# Varying a nanobody against a SnoaL-like protein

The surface this nanobody covers on its target, a SnoaL-like domain-containing protein, spans a helix and neighbouring strands and loops. It presents phenylalanines, leucines and alanines alongside charged and polar side chains.

Target sequence: MTASTLADQYFATWNAADADRRAELIASTWTADATFQDPSFEATGPDELNKLIGAAQQLFPGLSFVRVGNIDEHHGYLRWTWHLKAEGQEPVAGGTDIVILAADGKIQKLIGFHDFAPAH

Starting nanobody: DVQLVESGGGLVQPGGSLRLSCAASGFVSLISIMGWFRQAPGKEREFIGAIMRRDDRTFYAVSVKGRFTISRDNSKNTLYLQMNSLRPEDTAVYYCAAMARSSSTGSAVAYWGQGTLVTVSS

In silico complex, binder last:
Amino acid sequence: MTASTLADQYFATWNAADADRRAELIASTWTADATFQDPSFEATGPDELNKLIGAAQQLFPGLSFVRVGNIDEHHGYLRWTWHLKAEGQEPVAGGTDIVILAADGKIQKLIGFHDFAPAH
Amino acid sequence: DVQLVESGGGLVQPGGSLRLSCAASGFVSLISIMGWFRQAPGKEREFIGAIMRRDDRTFYAVSVKGRFTISRDNSKNTLYLQMNSLRPEDTAVYYCAAMARSSSTGSAVAYWGQGTLVTVSS
């Protein structure tokens, strides 16, 4: 699986409203013991991740997570940047993710940071 | 697990200001993010803005940026929304929400208040 395809599946997961569809995307994208951590939340395993994403979507109606720029890769680590925005509008938030791949090319660990600092 | 109660809604003239409050109770230490939302009649719920508990960073919808300010008082677990330069299109029921871990399952859960009505009338 290419880094581009993996990233597409990751962001499709965050933007999918249907929990069963998210579960399918998570199973194809993440290892069963994978972890997600950012400044606000953490999740271990597919069920916690699916619930985390579902809860987050309730707080951002009408907004989507969009990857921007290149994907950097070395030694099974990925780095990509994203924006949170409505279609055709300026972003309301953004961040950078560090992704650690398992041997099978799935996400074993994701560590997120917020790069976008919206006005106070 | 978490209860949220909004207050401070009312009738205000265009160009006016209003401050909303959201009192959080229950397992408030499990809250990671709080936010404000609104729903006008016949429309879908709209994100207004949010504040991160860890570092108090805020972010806002484009429609309210520069007019609305989110803040909170951790000692009272109260979230505020200061609304300035109000317009008739700001008329809506305003909701407070929080994203927190459940005390029983540890899973992330969104909690919602019941809303407070803001009417901006010329």

Structures and binding effects here are a computer model's estimates, not measurements. Each variant is built on the running best and compared with it. Numbering is sequential along each chain rather than by antibody convention, and all mutations are in the binder.

1. Q: What's the verdict on Ser107 to Asp? A: Favourable: predicted binding improves. This CDR3 serine rests against target Lys51, and aspartate keeps that contact while adding a salt bridge. The attraction apparently outweighs the like charge of nearby target Glu48. Asp107 is carried forward.

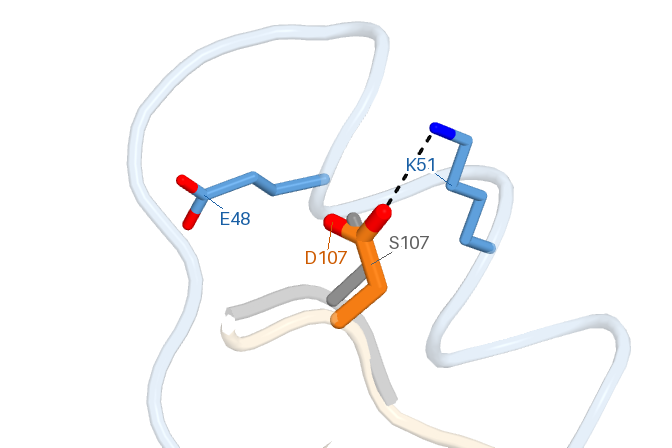
Ser107 to Asp beside target Glu48 and Lys51, with the old side chain gray, the new one orange and target residues blue. Dashes in these pictures mark polar contacts in a single prediction; only those that persist from model to model count as bonds in the text.

2. Q: Imagine the running best with only Ile33 changed to Val. How does its affinity compare? A: Predicted affinity is lower. In CDR1, isoleucine reaches target Phe41 and Leu59, while the shorter valine reaches only Phe41. Binder Phe59 also loses contact with target Phe60 and Val92. Looser hydrophobic packing probably explains the drop, and Ile33 stays.

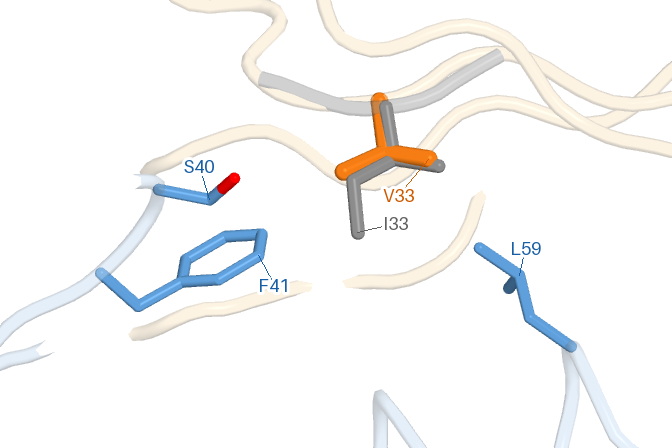
Ile33 to Val, with target Ser40, Phe41 and Leu59.

3. Q: Does the variant with Phe59 to His and Ala100 to Tyr bind more tightly or more loosely? A: More loosely, by prediction. In CDR2, histidine keeps target Ala93 but trades packing against Phe60 and Val92 for a hydrogen bond to Val92's backbone. Neither side chain at CDR3 position 100 makes lasting target contact. Either mutation could be responsible, and both are dropped.

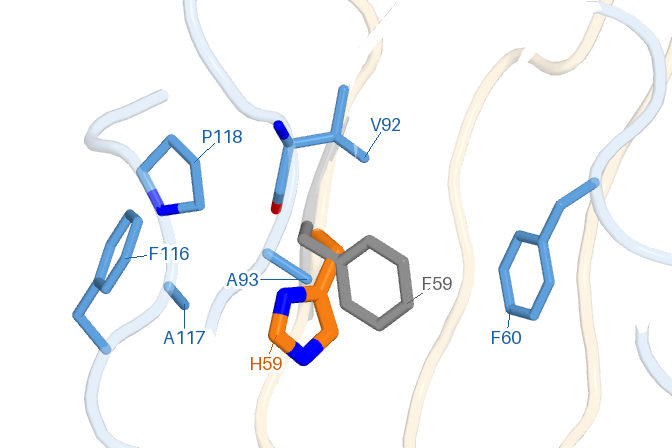
Phe59 to His, with target Phe60, Val92, Ala93 and Phe116.

4. Q: Does Thr58 to Trp with Ala98 to Tyr make a better binder? A: No, it is modelled as a poorer one. In CDR2, threonine grazes target Ala117, and tryptophan only brushes Ala117 and Pro118. CDR3 position 98 has no stable target contact either way. The added bulk may disturb the binder's loops, as its Arg57 leaves target Phe116. Neither mutation is kept.

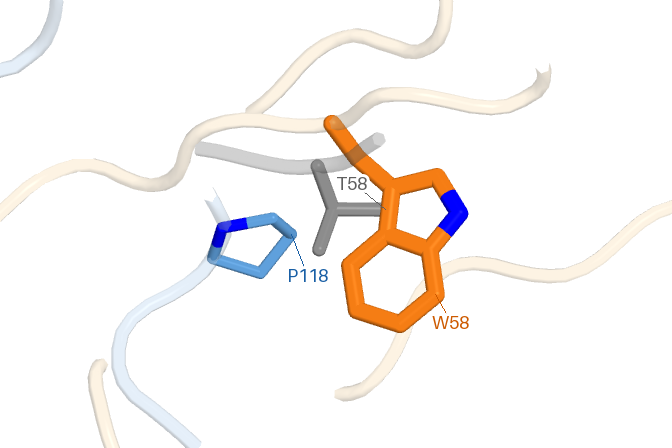
Thr58 to Trp near target Pro118.

5. Q: What's the verdict on Ala108 to Pro? A: Neutral, with predicted binding about unchanged. This CDR3 alanine touches target Phe41 and Leu52, whereas proline touches Lys51 and Leu52. Another compact side chain seems to fit, but the running best keeps Ala108.

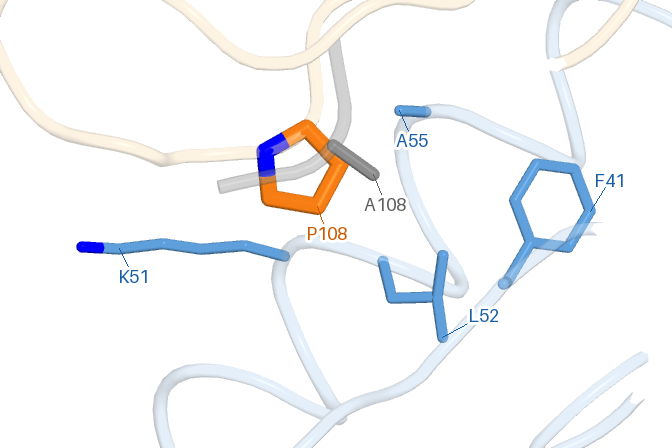
Ala108 to Pro among target Phe41, Lys51, Leu52 and Ala55.

6. Q: Suppose the only difference is Ser32 to Gly. What happens to affinity? A: It is predicted to rise. This CDR1 serine lies against target Ser40 and Phe41 and hydrogen-bonds to Ser40's backbone. Glycine hardly meets either, so its own contacts don't explain the gain. Binder Arg101 now settles against target Phe41, which may help. Gly32 joins the running best.

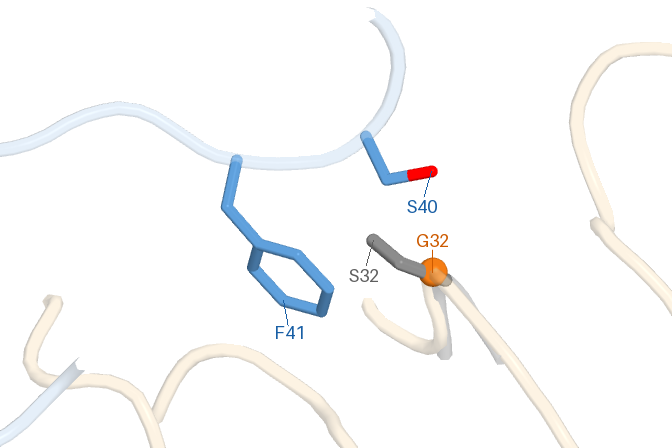
Ser32 to Gly beside target Ser40 and Phe41.

7. Q: Does Val109 to Asn tighten or loosen binding? A: Neither; it is expected to bind about as well. Both side chains at this CDR3 position merely skim target Ala55, so their difference in polarity probably matters little. Val109 stays.

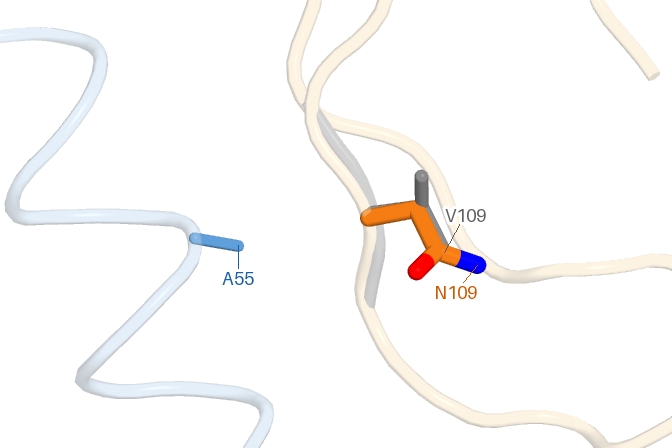
Val109 to Asn near target Ala55.

8. Q: Is the Ala108 to Leu variant a better binder than the running best? A: No, it is predicted to be far poorer. Leucine meets the same target residues as alanine, Phe41 and Leu52, but binder Arg101 loses its packing against Phe41. Given that proline is tolerated, leucine may be too large for this space. Ala108 remains.

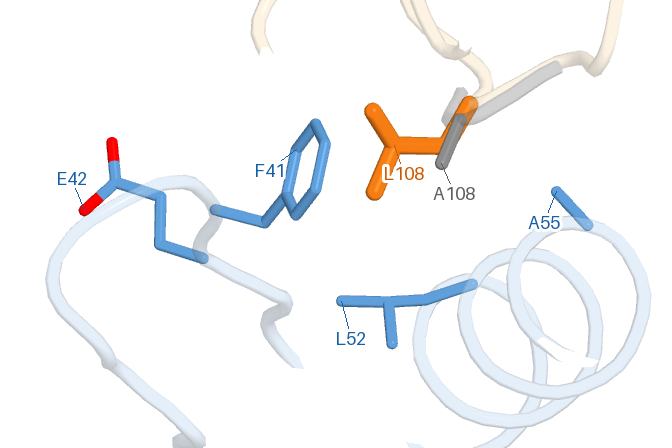
Ala108 to Leu among target Phe41, Glu42, Leu52 and Ala55.

9. Q: What's the verdict on Phe59 to Glu with Asp107 to Gln? A: Unfavourable, with much weaker predicted binding. Glutamate loses target Phe60 and puts a charge against nonpolar Val92, Ala93 and Phe116. Glutamine replaces the salt bridge to target Lys51 with a hydrogen bond. Both are plausible costs that this variant cannot separate, and neither mutation is kept.

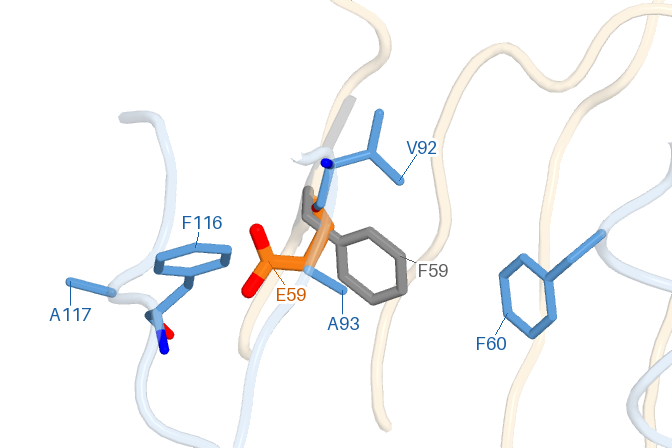
Phe59 to Glu, with target Phe60, Val92, Ala93 and Phe116.

10. Q: Picture the running best with Gly32 to Arg and Ala110 to Val. How does affinity compare? A: Computed affinity is higher. Arginine lies against target Ser40 and Phe41, which glycine only grazes. In CDR3, alanine contacts target Gln58, while valine also reaches Ala55 and Leu59 on the helix. Fuller packing at either site could explain the gain, and both mutations go forward.

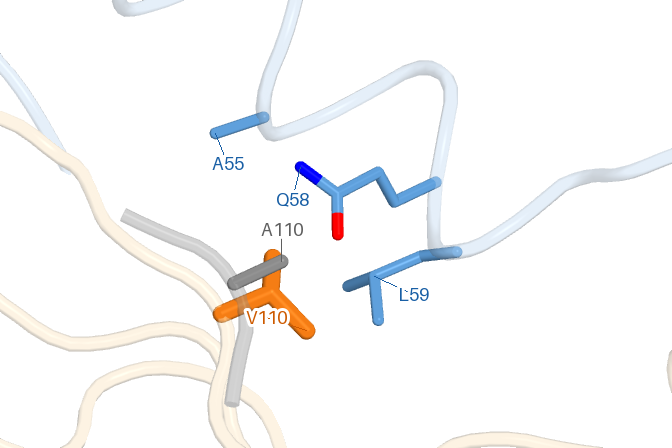
Ala110 to Val beside target Ala55, Gln58 and Leu59.

11. Q: Does the Met99 to Ile variant hold the target more tightly or more loosely? A: More loosely, as modelled. This CDR3 methionine spans target Phe41, Ala55, Ala56 and Leu59, and isoleucine loses Ala56. A long, flexible chain probably follows this hydrophobic patch better than a branched one. Met99 stays.

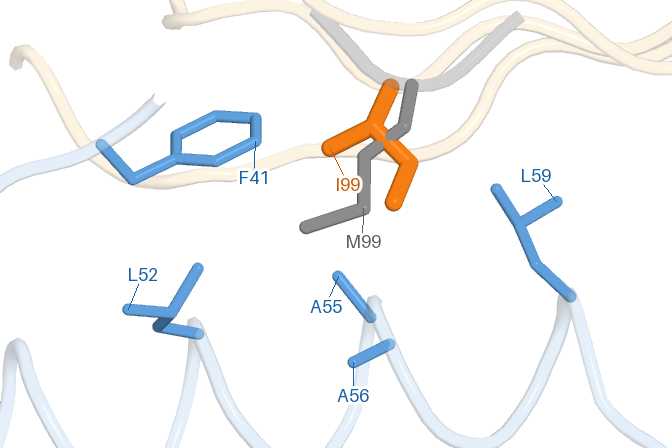
Met99 to Ile among target Phe41, Leu52, Ala55, Ala56 and Leu59.

12. Q: Does Met52 to Asn improve on the running best? A: No, predicted binding is poorer. In CDR2, methionine leans on target Phe116, while asparagine instead hydrogen-bonds to target Ser40. Binder Arg57 and Phe59 also leave Phe116, and new hydrogen bonds apparently fail to make up for uncovering that ring. Met52 is retained.

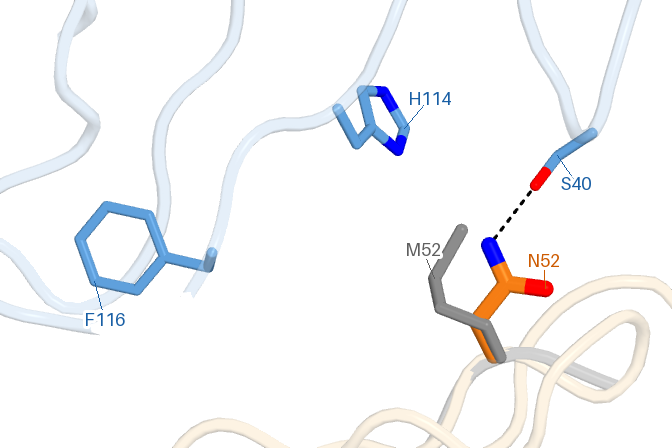
Met52 to Asn, with target Ser40, His114 and Phe116.

13. Q: What's the verdict on Phe59 to Val? A: Neutral: computed binding is roughly the same. Valine keeps target Val92 and Phe116 while giving up Phe60 and Ala93. Alongside the histidine and glutamate variants, this suggests that hydrophobic character matters more than a ring, although each of those carries a second mutation. Phe59 stays.

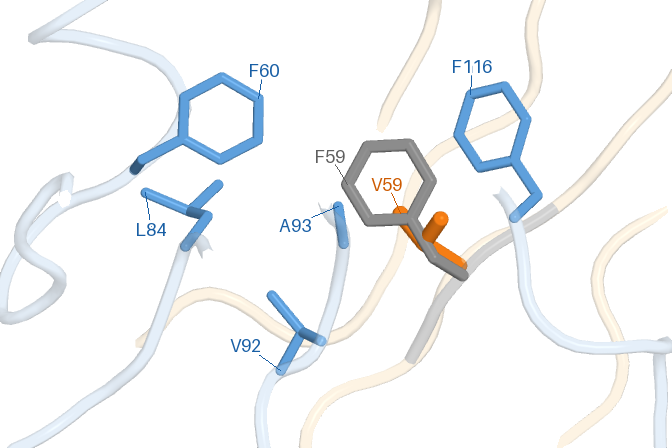
Phe59 to Val among target Phe60, Leu84, Val92, Ala93 and Phe116.

14. Q: Imagine changing only Arg32 to Leu. Where does affinity go? A: Down, in the prediction. Leucine keeps arginine's contact with target Phe41 but loses Ser40. Since glycine does well with little contact, that loss is an incomplete explanation, and a branched hydrophobic chain may simply fit poorly here. Arg32 remains.

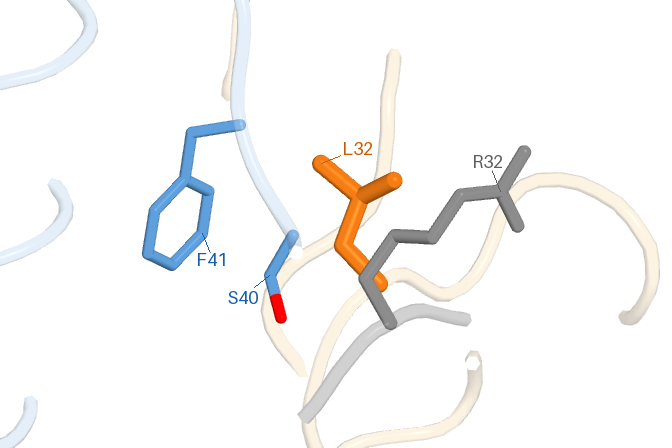
Arg32 to Leu beside target Ser40 and Phe41.

15. Q: Is binding tighter or looser with Val110 to Tyr? A: It is predicted to be far looser. Valine nestles against target Ala55, Gln58 and Leu59. The tyrosine variant cannot be placed reliably on the target, so its contacts are unknown, but the ring may be too big to sit against the helix. Val110 stays.

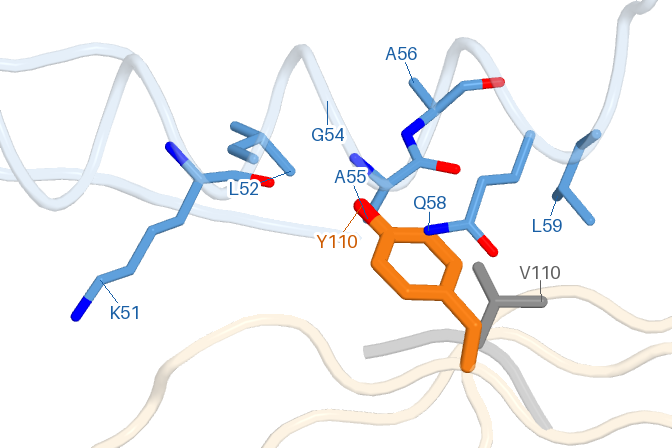
Val110 to Tyr, overlaid on the earlier design's pose, with target Ala55, Gln58 and Leu59.

16. Q: Is the variant with Ile33 to Ser and Met52 to Asn a better binder? A: No, it is computed to be much poorer. Position 33 leaves target Phe41 and Leu59 for Ser40, position 52 leaves target Phe116 for Pro39, and the binder shifts on the surface. Asn52 is already unfavourable alone, and removing a second hydrophobic anchor probably adds to the damage. Both mutations are dropped.

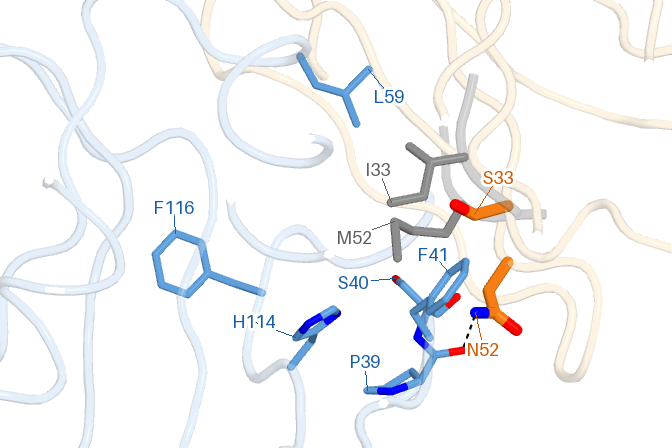
Ile33 to Ser and Met52 to Asn, with target Pro39, Ser40, Phe41, Leu59 and Phe116.

The best design overall is variant 10, which differs from the start by Ser32 to Arg, Ser107 to Asp and Ala110 to Val. Its predicted binding is far better than the starting nanobody's, and its interface is modelled with confidence.

Final sequence: DVQLVESGGGLVQPGGSLRLSCAASGFVSLIRIMGWFRQAPGKEREFIGAIMRRDDRTFYAVSVKGRFTISRDNSKNTLYLQMNSLRPEDTAVYYCAAMARSSSTGDAVVYWGQGTLVTVSS

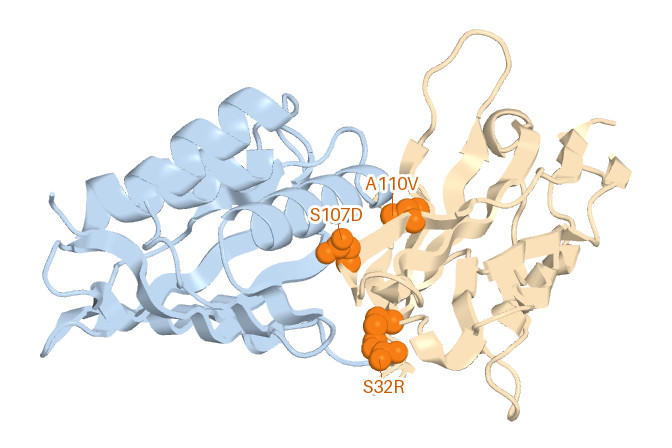
The final complex, with the target pale blue, the binder pale orange and side chains that differ from the start as orange spheres.

What does this target want from a binder? The predictions favour well-fitted hydrophobic side chains: Ile33 and Met99 across target Phe41 and Leu59, Met52 on target Phe116, and phenylalanine or valine at binder position 59. Framework Phe37, Phe47 and Trp112 add packing, though no variant tests them.

Along the target helix, the predictions favour Asp107 opposite target Lys51 and compact residues nearby: alanine or proline at binder position 108, and valine at 110. Val110's gain is seen only together with Arg32, at a position where glycine beats serine and arginine beats leucine.

They disfavour bulk at binder positions 108 and 110, shorter side chains at 33 and 99, and trading hydrophobic packing for hydrogen bonds, most clearly at 52.